Student: What is the target, and where does the binder sit?

Tutor: It is a ToxN/AbiQ family toxin from a type III toxin-antitoxin system of Coprococcus eutactus. The site is an exposed strand flanked by loops and helices. All structures and binding outcomes here are computed, not measured.

Student: The target sequence is: MTKNRLHLYRIDMKYIRELHKVCDHVPSVSPQLGKDNRHFIGIIVMVNSRMYAIPITRHDGKPQKRKTLHNNAGYTKVITETGRFVSGINFIDMIPVTEKQLLPMDDYSIRKNDSRLEKNRKRDLKFISDYVNEEDHSREIANKAITLYNQYISNEPFKIRKYCLPFNELEIVCDKYNKVTT

The starting minibinder, 67 residues long, is: MSKERKERIEEEARKAKNFEKQVEFAKRLGEKGLIKYGIVNKAGDVYFEPEKDLEEIEKEFKKVFGR

Modelled complex:
Amino acid sequence: MTKNRLHLYRIDMKYIRELHKVCDHVPSVSPQLGKDNRHFIGIIVMVNSRMYAIPITRHDGKPQKRKTLHNNAGYTKVITETGRFVSGINFIDMIPVTEKQLLPMDDYSIRKNDSRLEKNRKRDLKFISDYVNEEDHSREIANKAITLYNQYISNEPFKIRKYCLPFNELEIVCDKYNKVTT
Amino acid sequence: MSKERKERIEEEARKAKNFEKQVEFAKRLGEKGLIKYGIVNKAGDVYFEPEKDLEEIEKEFKKVFGR
């Protein structure tokens, strides 16, 4: 069995809202969106025992509109072999998590009676799920995440620092949240 | 080298079928600076990229899993 597999998760909405109170740029959540809420790639364990999940583009079955953004130290574009844009991995928006914030893994199996939008959503989420689960891609994603994180915590300037979420402040929220949930 | 030894540690952690302990193991490795990074998932996979000697990693394994 493959050992270094990243998975997609939805994350506890109450927790995301607590993070959002500290920083408006944290990806938002809504009870109205349900399964259309943003998925995260996880879990990556950092050198200081912090754990992170990385948001992807939200998927609701409608066409994606991110055709001009290029790969950089904070973003990975995921495309099919034919060049169709599927999703973006937004490393700059990664958030601290523990196992307690992960919702059960979703089932992306397409059913005969699914609507056209639901089939499109599941197709793309299945593609991304398989993409991040592949050993080489898992390794590349984890390396990119830890590289960005280590640059950030070093406090040395780097090109995309100002676009990163305030990881230190979010980690305080994570600690407070997990303390109270007993 | 230690590729086979590392893979054996990862497989034994997976065999524990205890997500909370698998997470604790990975967090201990990160905390003690023994790895560059780790990956855990709810399927029970525990992956790590070693930074230090595997002997120290095996000590943490024993502390978490009792073996």

How do they meet?

Tutor: The binder's first strand pairs with the target's, G38 and V40 making backbone hydrogen bonds to target V45 and I43. Its second helix rests on target V45, M51 and E99. Each variant is compared with the incumbent, the best design so far.

Student: What happens with V23->K, E31->G and I39->D?

Tutor: Computed binding goes down sharply, with no reliable pose. Binder V23 lies against target M51 and E99, and I39 against R5, L6 and A142. Charging these packed positions is probably costly, though glycine may also weaken the helix.

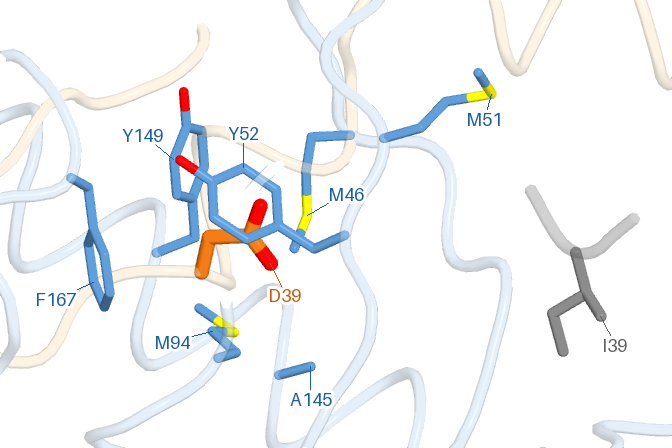
I39->D on the incumbent's pose near target M46, M51 and Y52, with the old side chain gray, the new orange and target residues blue. Here and below, any dashes link polar atoms that lie close in one sampled model; the text counts only contacts that most of the models share.

Student: And G38->A, V40->I and D45->E?

Tutor: Computed binding goes down. The strand pairing survives, binder A38 and I40 both add packing on target V45, and E45 reaches target N4. The added contacts don't explain the decline.

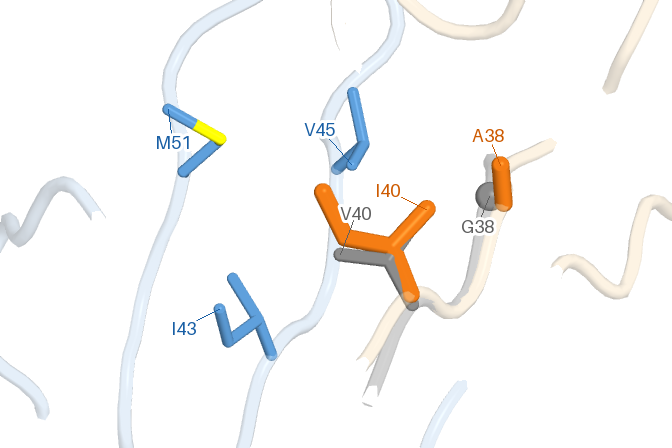
V40->I and G38->A beside target I43, V45 and M51.

Student: What about V23->A, E31->Q and Y47->L?

Tutor: Computed binding drops steeply, and no placement is trustworthy. Alanine may be too small to cover target M51 as valine does, but the other mutations, both at lightly touching positions, could contribute.

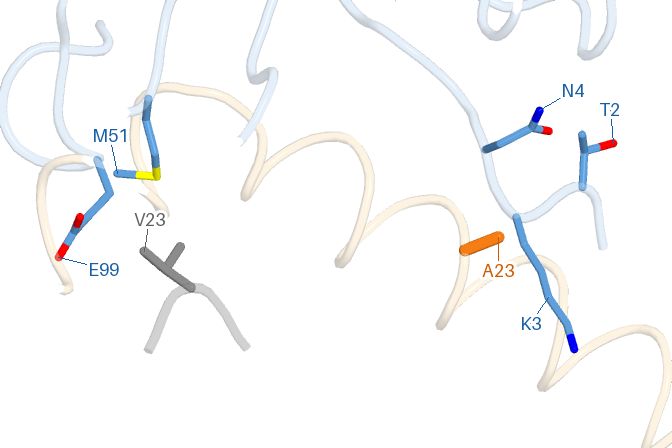
V23->A on the incumbent's pose, with target M51 and E99.

Student: How do E31->T, K36->L and A43->T fare?

Tutor: Computed binding goes far down, leaving the pose uncertain. All three original residues merely graze the target, binder K36 at V47 and I146, so their contacts offer little explanation.

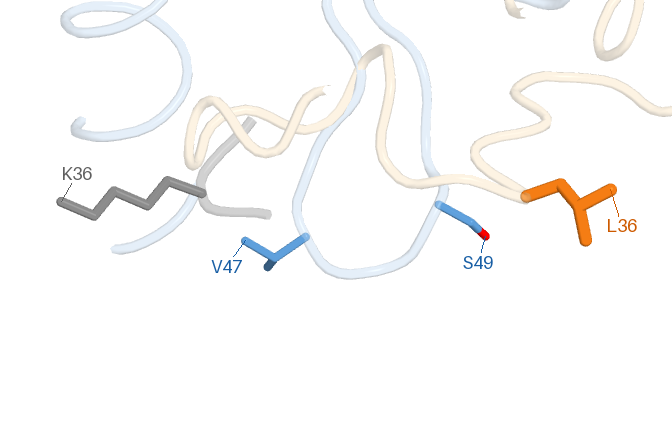
K36->L on the incumbent's pose, near target V47 and S49.

Student: Suppose we take K36->S with G38->A?

Tutor: Computed binding falls. Binder S36 brushes the same residues as the lysine, and A38 adds packing on target V45. However, binder V23, K27 and I39 lose their respective contacts with target E99, M51 and A142, suggesting a looser fit.

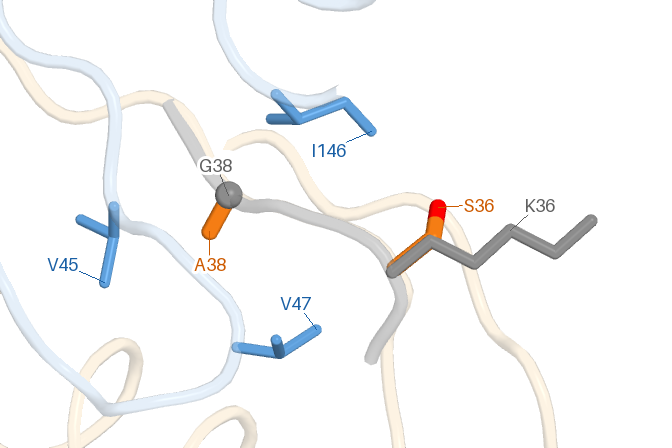
G38->A and K36->S with target V45, V47 and I146.

Student: What do R8->Q and A26->E do?

Tutor: They send computed binding sharply down, without a dependable pose. Binder R8 has no lasting target contact, whereas A26 sits against target V45. A larger, charged side chain on that hydrophobic spot is the likelier cause.

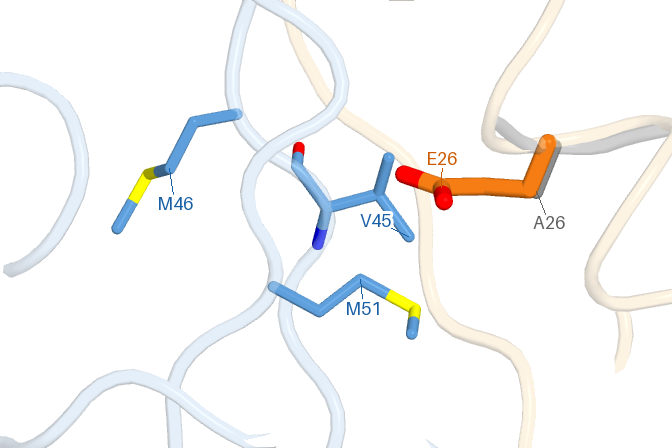
A26->E on the incumbent's pose, by target V45, M46 and M51.

Student: And K42->M with Y47->L?

Tutor: Computed binding goes down a long way. Binder M42 still packs on target Y9 and L102 but drops lysine's hydrogen bond to the L102 backbone, while L47 settles on target N4 and R5. The pose shifts: binder A26 trades target V45 for M46, and Y37 leaves target I146. That displacement may matter more than any one bond.

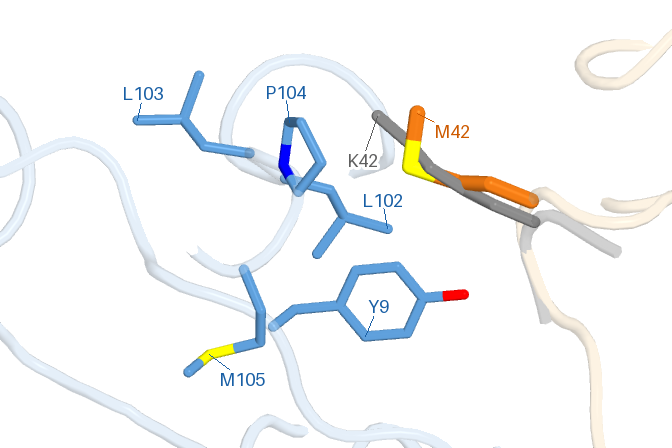
K42->M beside target Y9 and L102.

Student: What comes of E31->K, I35->M and K36->S?

Tutor: A large fall in computed binding, and no credible pose. The original residues all skim target V47, contacts too light to account for it.

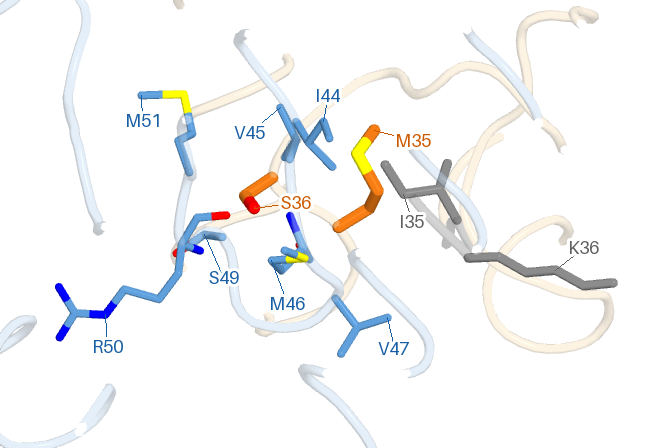
K36->S and I35->M on the incumbent's pose, near target V45, V47 and S49.

Student: How about E31->N, V40->Y and A43->S?

Tutor: Computed binding plunges, and the pose is unresolved. Binder V40 both pairs with and packs against target I43, where a bulky tyrosine could pry the strands apart, though it isn't tested alone.

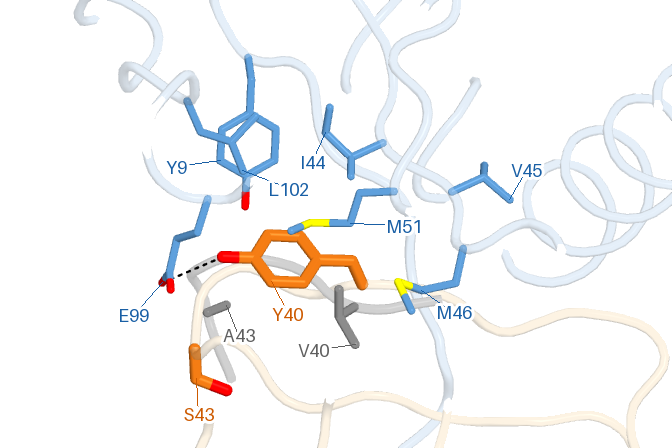
V40->Y and A43->S with target Y9, V45 and M51.

Student: What about R14->N and E31->K?

Tutor: Computed binding goes up, and this becomes the incumbent. Binder N14 gives up a faint touch on target M1, K31 grazes only S49 where glutamate also brushed V47 and N48, and F19 gains packing on target I43. That packing may help, but neither mutation can be credited alone.

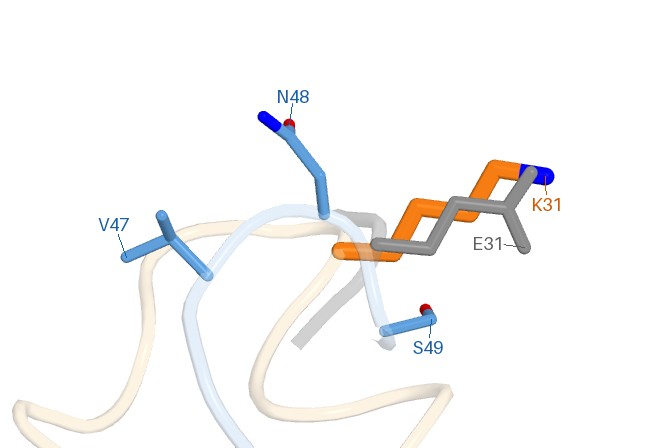
E31->K near target V47, N48 and S49.

Student: On that background, what do F19->H, G38->A and K42->L give?

Tutor: Computed binding rises, so all three are carried forward. Binder L42 keeps the backbone hydrogen bond to target Y9 and packs on Y9, L102 and now E99. H19 retains target E99 while releasing I43 and L102, and A38 adds packing on V45. Leucine plausibly suits the hydrophobic Y9 and L102, and histidine the acidic E99. A38 also appears in two weaker variants, so its own contribution is unclear.

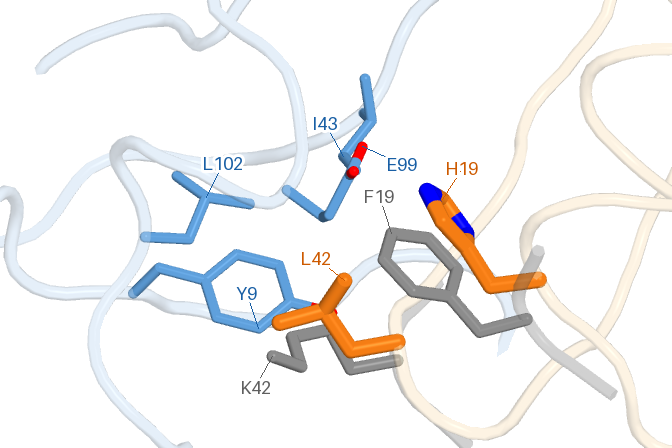
K42->L and F19->H with target Y9, I43, E99 and L102.

Student: And G30->L with Y37->L?

Tutor: Computed binding goes down heavily, with no settled pose. Leucine may not replace binder Y37's broad cover of target A142 and I146, and a side chain at G30 could crowd target V47.

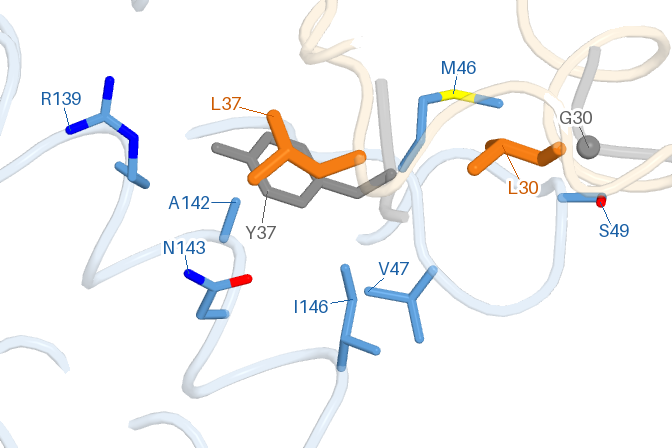
Y37->L and G30->L on the incumbent's pose, near target V47, A142 and I146.

Student: What follows from E11->D and L42->F?

Tutor: A steep drop in computed binding. Binder D11 loses a marginal touch on target K3. F42 keeps its backbone bond but packs on target I43 instead of Y9, and binder H19 comes off target E99. The ring may be too bulky for this corner.

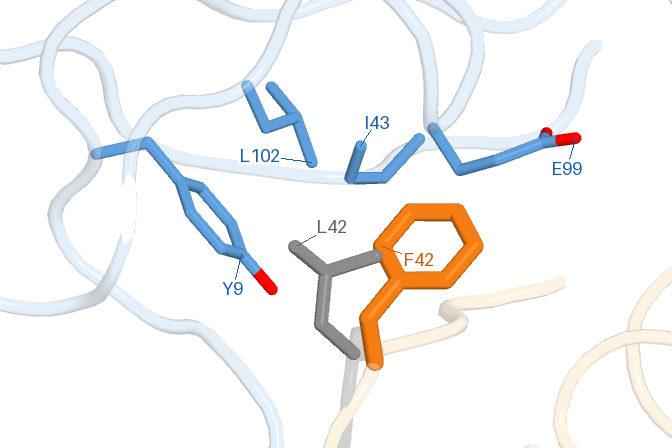
L42->F among target Y9, I43, E99 and L102.

Student: What if we combine N14->R and K36->S?

Tutor: Computed binding goes down. Neither residue at binder position 14 holds the target steadily. In the incumbent, K36 hydrogen-bonds to target N143 and packs on I146, and the short serine only grazes this area. That loss seems to outweigh a new backbone bond between binder K31 and target V47.

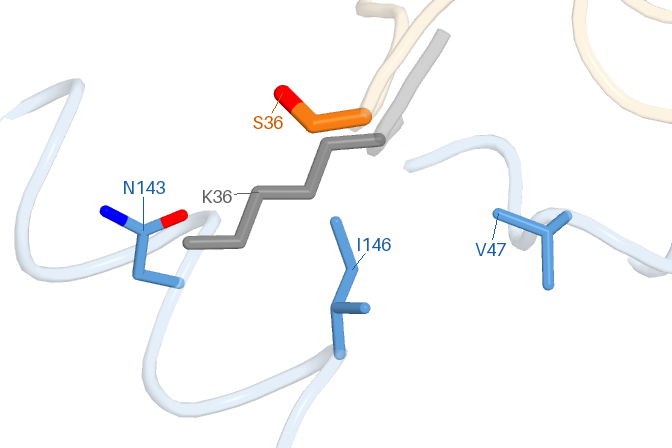
K36->S with target V47, N143 and I146.

Student: And H19->F, K36->S and N41->D?

Tutor: Computed binding declines, although binder F19 adds packing on target I43 and M51. S36 loses the bond to target N143. Binder N41 hydrogen-bonds to the backbone of target N4 and R5, whereas D41 bonds to H7 instead, probably because aspartate cannot donate to backbone carbonyls. Either loss could be responsible.

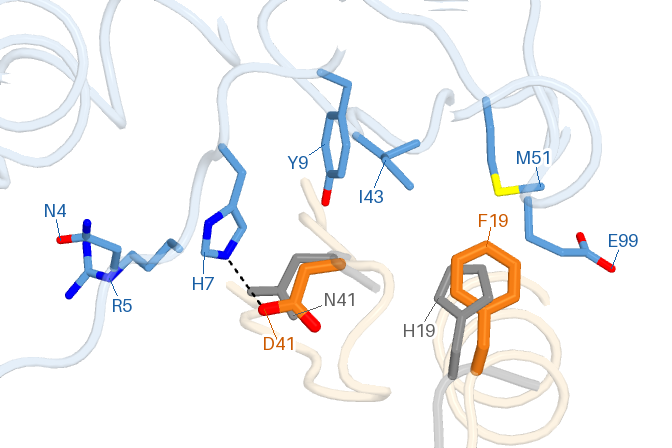
N41->D and H19->F with target N4, R5, H7, I43 and E99.

Student: How do K3->M, E11->L and K31->V turn out?

Tutor: Computed binding goes far down, and no pose is convincing. Methionine cannot make binder K3's salt bridge with target E135. The other two positions hardly meet the target, though changing them might disturb the binder's helices.

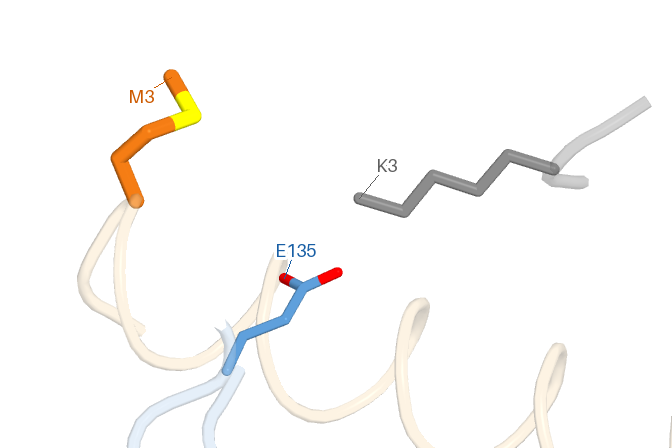
K3->M on the incumbent's pose, with target E135.

Student: What about Y37->F, V40->I and Y47->L?

Tutor: Computed binding falls sharply, with no reliable placement. Binder Y37 loses its hydroxyl near target A142 and I146, V40 grows against I43 and V45, and Y47 loses the ring lying on target K3 and R5. Each change is modest, and their effects cannot be separated.

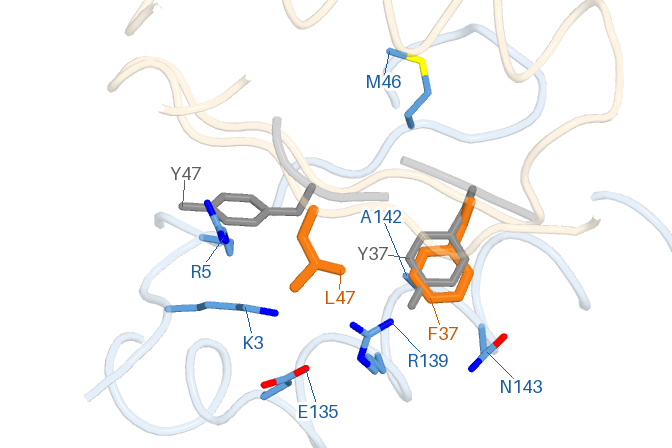
Y37->F and Y47->L on the incumbent's pose, with target K3, R5, R139 and A142.

Student: Which design is best overall?

Tutor: The one carrying R14->N, F19->H, E31->K, G38->A and K42->L. Its computed binding is above the start's, and its interface is confidently predicted: MSKERKERIEEEANKAKNHEKQVEFAKRLGKKGLIKYAIVNLAGDVYFEPEKDLEEIEKEFKKVFGR

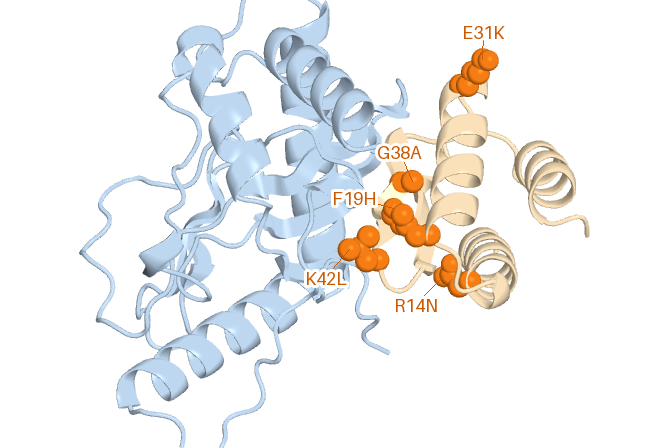
The final complex, target pale blue and binder pale orange, with side chains that differ from the start as orange spheres.

Student: So what does this target want from a binder?

Tutor: The predictions favor a strand paired with target I43 and V45, with compact side chains at binder A38 and V40. Around it they favor nonpolar packing: binder A26 on target V45, V23 on M51, I39 on R5 and L6, and L42 on Y9 and L102. Tyrosines suit binder positions 37, over target A142 and I146, and 47, over K3 and R5.

The favored polar contacts are binder N41 to the target's N4 and R5 backbone, K36 to N143, K3 to E135 and H19 against E99. The predictions disfavor charge at binder 23, 26 or 39, aromatic rings at 40 or 42, and shortening K36 or replacing either tyrosine. Since the mutations come in groups, each of these preferences is an inference.